# An antibody Fv against an actinomycete AMP-binding enzyme

The target, an AMP-binding enzyme from Actinomycetes or one domain of it: MNIYPQEIEDVLTLHPEVYDVAVIGVPDPEMGEQVKAVVQTPDGVEGSPELAAELLEFVRERIARYKAPRSVDFTDQLPRSATGKLVKGELRARYTEPATA

The starting Fv: VH: DVQLQESGPSLVKPSQTLSLTCSVTGDSRGIPFYSWIRKFPGNRLEYMGYVFRSGRANYNPSLKSRISITRDTSKNQYYLDLNSVTTEDTATYYCANDALDYWGQGTLVTVSA VL: DIVLTQSPATLSVTPGNSVSLSCRASQSVSNRLHWYQQKSHESPRLLIKFASQRESGIPSRFSGSGSGTDFTLSINSVETEDFGMYFCQQGLMLPLTFGGGTKLEIK

Predicted complex (target, then binder):
């Protein structure tokens, strides 16, 4: 499955209600895998289903639909190392069933 | 291409409400939200806030008690209301799209007795 | 609020020479720093996004660099149409903020 994490992340970071974002592939019961954007909002902004839909619209206006994430989730903090790099294994583990990592 | 145009009065008296309209054409894909920005005479820019097609708005805290940003999706128009203006609100007012890469021409509003 | 301090306030240059404009943030904005040009009687025009990514249609003589708190817009071989105001803008934290601007003028 081809995913375009940097392209999606670059687009989403233009949005004023996106403080930080990570785009990953996660397991999906129906499709095997789906592309998910995990968003940290800035102070004073709560994640919501409404914001998730607005962020998907924002992406779809800027990149081809097949590259867009299927879903958006919110987190208080993305797992980044002391140097600021995303710890993808830790993030991906939040969405993996216990028998897989 | 998306085009934006601001309209409204050029002169407003102190204590009144400044009301501006942003008319949008060429938005066939449905841009999710639009912003208002103003530029003061000393070239200082201030991001005022934005409104989504849903009507949900977010405002600069410096203005939150005085500002209202609304929209009419059937007319593709976005509105700025700024209450209780003073001469310090004299500025050129711009509307812009969500990524701030399309801006209107701007409209100068002078607040003067 | 994140304060963006631009320097110098005014920069006089002879066309053909190169210049650098500085933007300093009061706290890290990562790479979420964008540059705009505004000529007299015109609206702001996006030049550079994410510190270094030139917007489509912007001449290659414009370039941006920096991250964190210190950012630079460079113009190699300034042309007469480049004179005007330049603003930086941070997109990391609300409210979004702009720098005070640098005026680029003919020497």

The site comprised a helix carrying D10 to L14, a loop from H15 to V18, a strand bearing Y19, and a second helix running from E50 to R62. It mixed hydrophobic side chains, such as L14, P16 and F58, with acidic ones, such as E17, E54 and E61.

Binder residues are labelled VH or VL, and unlabelled residues belong to the target. Numbering is sequential along each chain. All structures and binding outcomes here were predicted by computer, and none was measured. Each step was compared with the reference, the best design up to that point.

## The light-chain loops and CDR-H3

Step 1 combined VL F50->Y, where the phenylalanine lay against T13 and L14, with VL L92->K, where the leucine rested on Y19. Relative to the starting design, the variant was predicted to bind far worse. The complex could not be modelled reliably, so contacts offered no explanation.

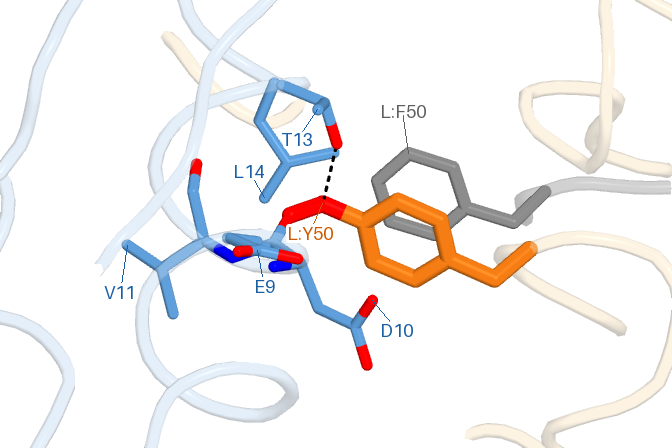
VL F50->Y near T13 and L14, with the old side chain in gray, the new in orange and target residues in blue. In every panel, a dashed line is a polar contact in that particular model; the text goes by what most predictions agree on, which may be fewer bonds.

Step 2 made VH A99->V and VL M93->N. The alanine only grazed R62, and the methionine leaned on Y19. Introducing the pair greatly increased predicted affinity, and this design became the reference. VH V99 reached L14 and F58, while VL N93 merely brushed Y19, P42 and D43. Covering hydrophobic surface with valine was a plausible source of the gain, though neither change was tested alone.

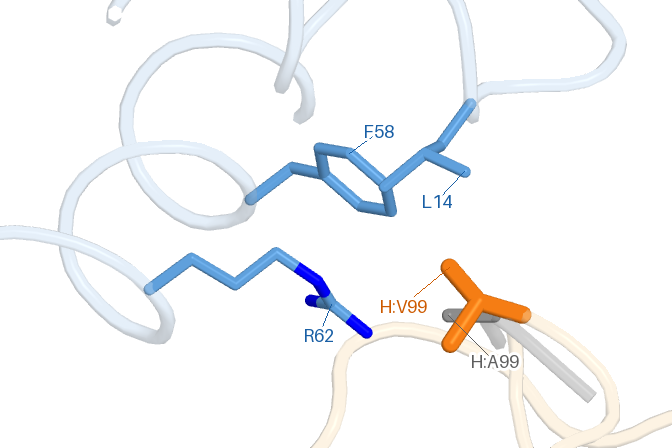
VH A99->V beside L14, F58 and R62.

## CDR-H2 and the acidic patch

Step 3 made VH Y50->M and VH R56->H. The tyrosine contacted P16 and hydrogen-bonded to E17, and the arginine formed salt bridges with E17 and E54. Adding these changes was expected to make binding much weaker. No dependable pose emerged, but methionine lacks the hydroxyl and histidine is short and mostly neutral, so E17 may have lost its partners.

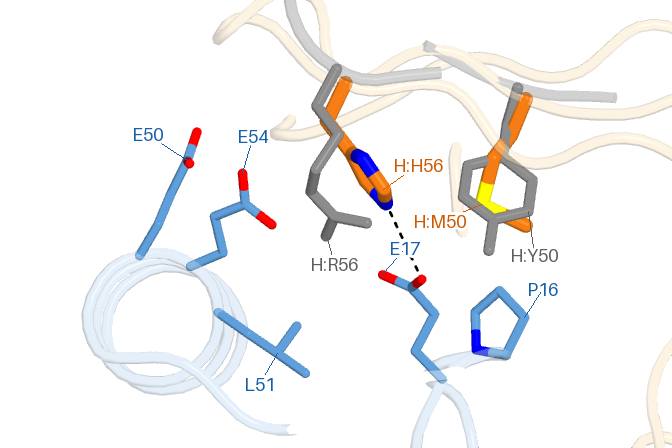
VH R56->H and VH Y50->M near P16, E17 and E54.

Step 4 paired VH R56->N, at the arginine bridging E17 and E54, with VL N93->L, at the interface rim. For this variant, predicted binding deteriorated sharply. The pose was again uncertain, although the result fitted a need for positive charge beside the glutamates.

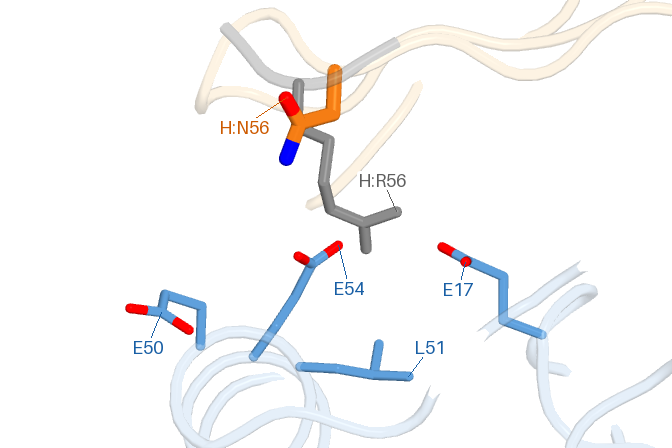
VH R56->N near E17 and E54.

## The surface from D10 to Y19 and the neighbouring helix

Step 5 combined VL R32->T with VL F50->Y. The arginine hydrogen-bonded to the backbone of T13, V18 and Y19, and the phenylalanine covered T13 and L14. Relative to the reference, the variant was predicted to bind far worse. VL Y50 kept those contacts and added backbone hydrogen bonds, but VL T32 made no lasting contact. Threonine was presumably too short to replace the arginine.

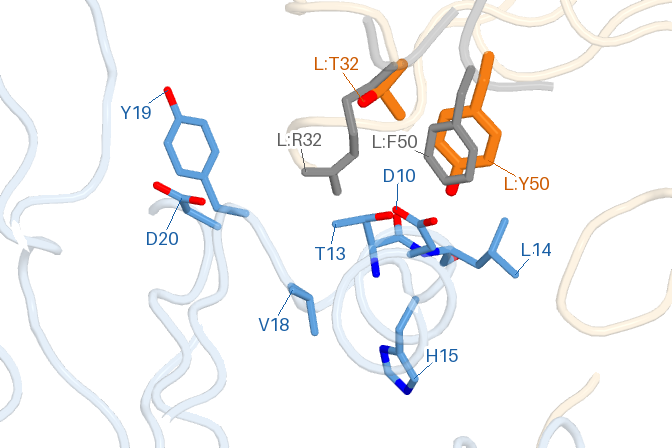
VL F50->Y and VL R32->T near T13, L14, V18 and Y19.

Step 6 made VH D98->L and VL N93->Y. The aspartate touched F58 and paired with R62, despite lying near the like-charged E61, and the asparagine skimmed Y19. Introducing the pair decreased predicted affinity. VL Y93 settled against Y19, but VH L98 fell out of contact and VH F33 left H15. The lost salt bridge may have outweighed the new packing.

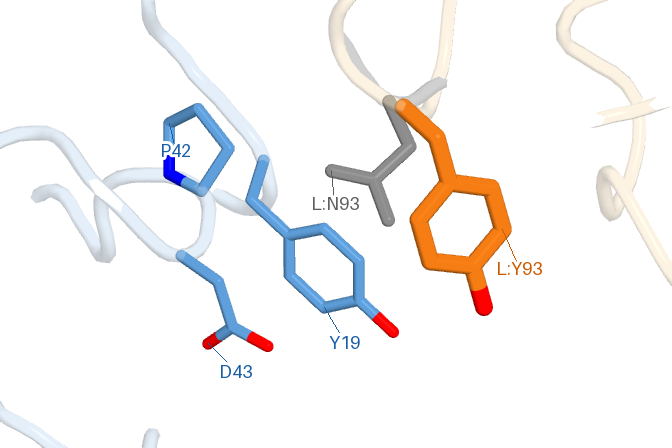
VL N93->Y beside Y19, P42 and D43.

Step 7 joined VH I31->M, where the isoleucine scarcely reached E61, to VL L92->K, over Y19. Adding them was expected to leave binding about the same, and the reference was kept. VH M31 had no consistent partner, while VL K92 still lay against Y19 and hydrogen-bonded to its backbone. This apparent tolerance of lysine cast suspicion on VL F50->Y in step 1, although the background differed.

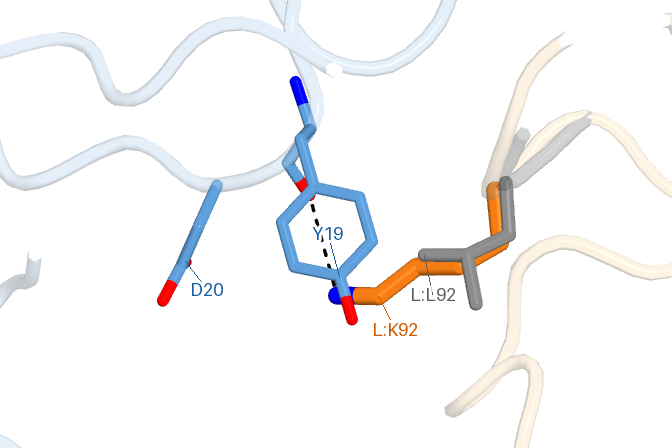
VL L92->K beside Y19 and D20.

Step 8 made VH V99->Y and VL F50->I. The valine touched L14 and F58, and the phenylalanine T13 and L14. For this variant, modelled binding improved, and it became the reference. VH Y99 spanned V11, L14, F58, E61 and R62 and hydrogen-bonded to the F58 backbone, while VL I50 met D10 and L14. VH D101 replaced VH D98 as the partner of R62, VL K49 reached L14, and VL Q53 hydrogen-bonded to D10. The tyrosine seemed to fill the space between the helices, perhaps helped by the smaller residue at VL 50.

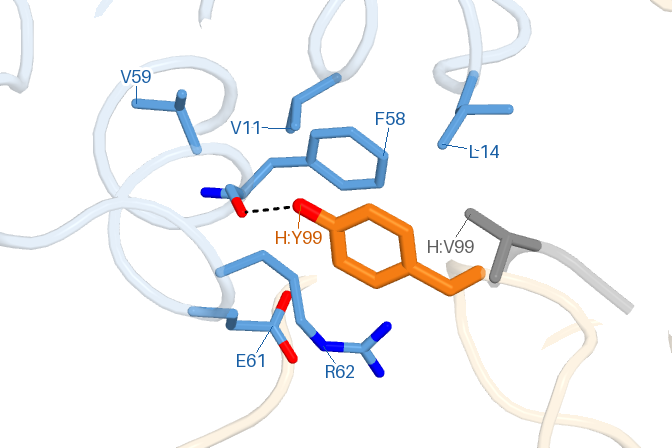
VH V99->Y among V11, L14, F58, E61 and R62.

Step 9 combined VH R56->K, at the bridge to E17 and E54, with VL K49->W, at a framework residue touching L14. Relative to the new reference, the variant was predicted to bind worse. VH K56 paired only with E17, suggesting that charge alone could not replace arginine's broad guanidinium group. VL W49 covered D10, V11 and L14 but may have crowded its neighbours, since VL I50 lost L14 and VL Q53 lost its bond to D10.

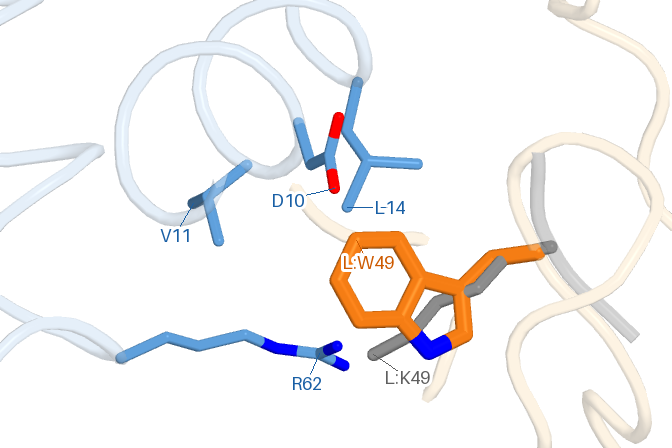
VL K49->W near D10, V11 and L14.

## The central loop and its flanks

Step 10 made VH N97->T and VL N93->I, at residues lightly touching R62 and Y19, respectively. Introducing them decreased predicted affinity. VL I93 gained packing with Y19, and VH T97 had no stable contact. VH Y99 lost V11, E61 and its backbone hydrogen bond, suggesting an indirect disturbance of CDR-H3.

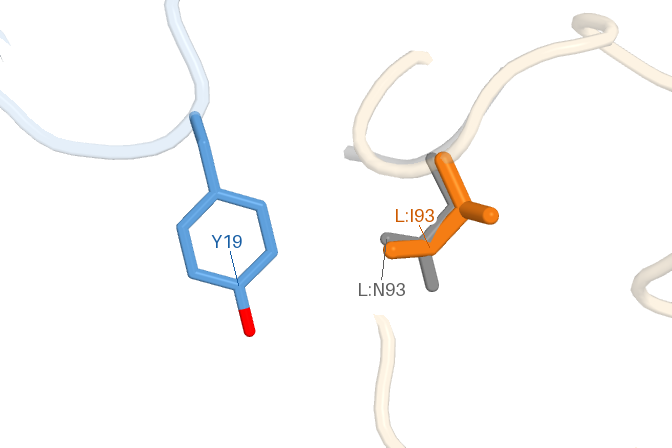
VL N93->I beside Y19.

Step 11 paired VH F33->M with VL G91->S. The phenylalanine lay across H15, P16 and F58, while the glycine was marginally in contact with T13. Adding the pair was expected to make binding much weaker. VL S91 remained marginal, VH M33 kept only P16, and VH Y99 loosened as in step 10. A flexible chain apparently could not cover the same surface as a flat ring.

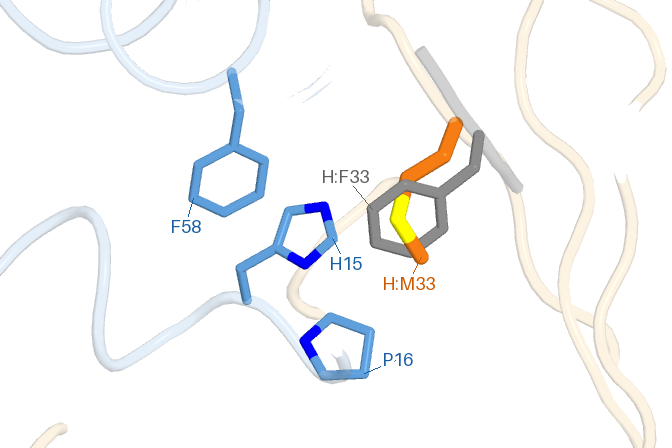
VH F33->M near H15, P16 and F58.

Step 12 made VL R32->A, at the arginine holding the backbone of T13, V18 and Y19, and VL I50->F, restoring the original residue where isoleucine touched D10 and L14. For this variant, computed binding deteriorated severely. No trustworthy pose was obtained. As in step 5, removing the arginine was a likely cause, though the larger ring might also have contributed.

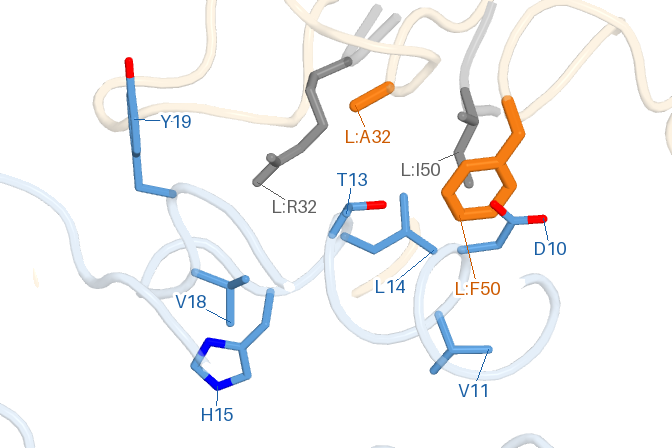
VL R32->A and VL I50->F near D10, T13, L14, V18 and Y19.

Step 13 combined VH F52->N with VL Q53->H. The phenylalanine rested against H15, E17 and E54, and the glutamine hydrogen-bonded to D10. Relative to the reference, the variant was predicted to bind worse. VH N52 only skimmed E54, and VL H53 only skimmed D10. VH F33 also lost F58, so the heavy-chain loops may have shifted without the ring's support.

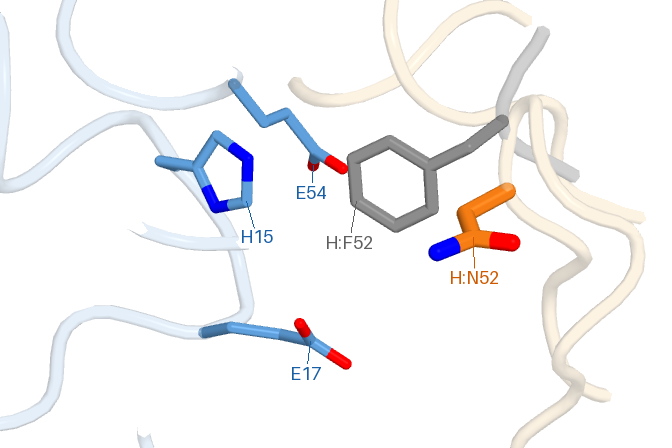
VH F52->N near H15, E17 and E54.

Step 14 made VH P32->L, where proline met E57 and F58, and VH F52->Y, at the ring against H15, E17 and E54. Introducing them greatly decreased predicted affinity. VH L32 kept the proline's partners, and VH Y52 hydrogen-bonded to H15 and E17, although VH Y99 lost V11. These contacts did not explain so large a drop; losing proline's rigidity or burying a hydroxyl may have been costly.

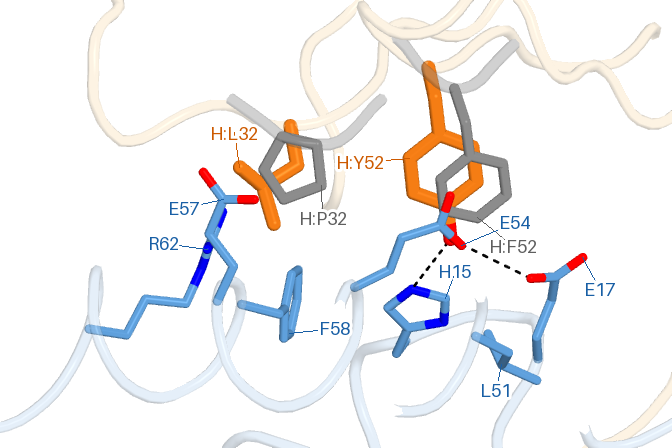
VH F52->Y and VH P32->L near H15, E17, E54, E57 and F58.

## The charged end of the second helix

Step 15 joined VH R29->D, where the arginine now just brushed R60, to VL L92->V, over Y19. Adding both was expected to make binding much weaker. VL V92 still touched Y19, VH D29 made no persistent contact, and VH P32 and VH Y99 lost E57 and V11, respectively. The direct contacts explained little, but reversing a charge near an acidic helix may have been unfavorable.

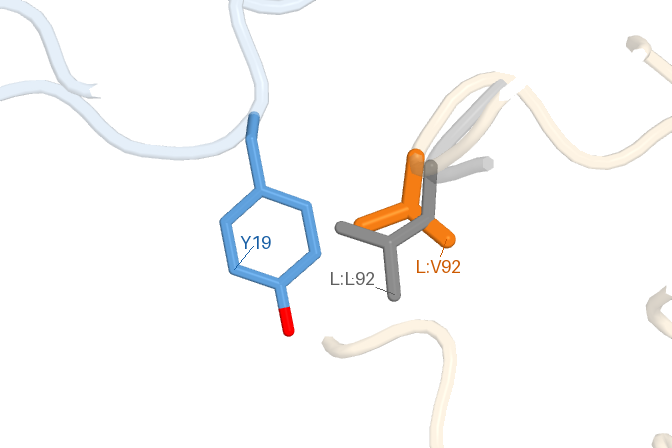
VL L92->V beside Y19.

Step 16 made VH D98->N and VH D101->R. The former aspartate touched F58 near E61, and the latter formed a salt bridge with R62. For this variant, predicted binding deteriorated greatly. VH N98 hydrogen-bonded to R62, but VH R101 found no regular partner. Removing both negative charges and adding a positive one presumably suited R62 poorly.

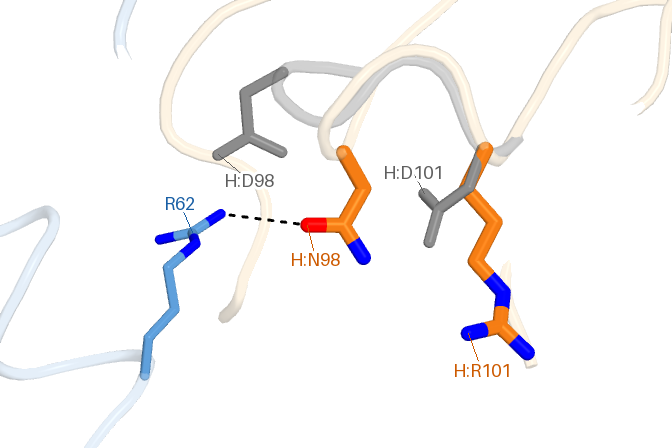
VH D98->N and VH D101->R near R62, with the old binder laid onto the new pose.

## The resulting interface

The best design came from step 8 and carried VH A99->Y, VL F50->I and VL M93->N. Its interface was modelled with confidence, and it was predicted to bind far better than the starting Fv.

Its sequence: VH: DVQLQESGPSLVKPSQTLSLTCSVTGDSRGIPFYSWIRKFPGNRLEYMGYVFRSGRANYNPSLKSRISITRDTSKNQYYLDLNSVTTEDTATYYCANDYLDYWGQGTLVTVSA VL: DIVLTQSPATLSVTPGNSVSLSCRASQSVSNRLHWYQQKSHESPRLLIKIASQRESGIPSRFSGSGSGTDFTLSINSVETEDFGMYFCQQGLNLPLTFGGGTKLEIK

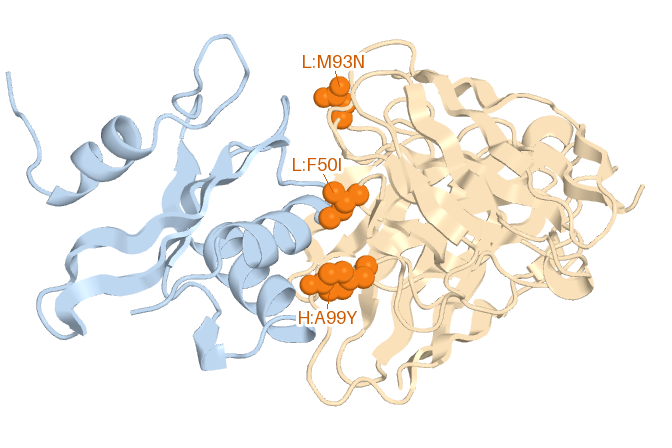
The final complex, with the target in pale blue, the binder in pale orange and the side chains that differ from the start as orange spheres.

Because changes came in pairs, preferences at single positions remained inferences. The predictions favored covering L14 and F58 with tyrosine at VH 99, accompanied by a compact hydrophobic residue at VL 50. Around H15, P16 and E17, they favored phenylalanines at VH 33 and VH 52 and tyrosine at VH 50, with proline at VH 32 against the second helix.

They also favored arginine at VH 56 for E17 and E54, arginine at VL 32 for the backbone of T13, V18 and Y19, and aspartates at VH 98 and VH 101 near R62. Beside Y19, VL 92 appeared to accept leucine or lysine, and small, polar asparagine suited VL 93.

The predictions argued against shortening those arginines, removing the central rings, placing acid at VH 29 or positive charge at VH 101, and adding bulk at VL 49 or VL 50. Extra contacts did not rescue designs that gave up these features.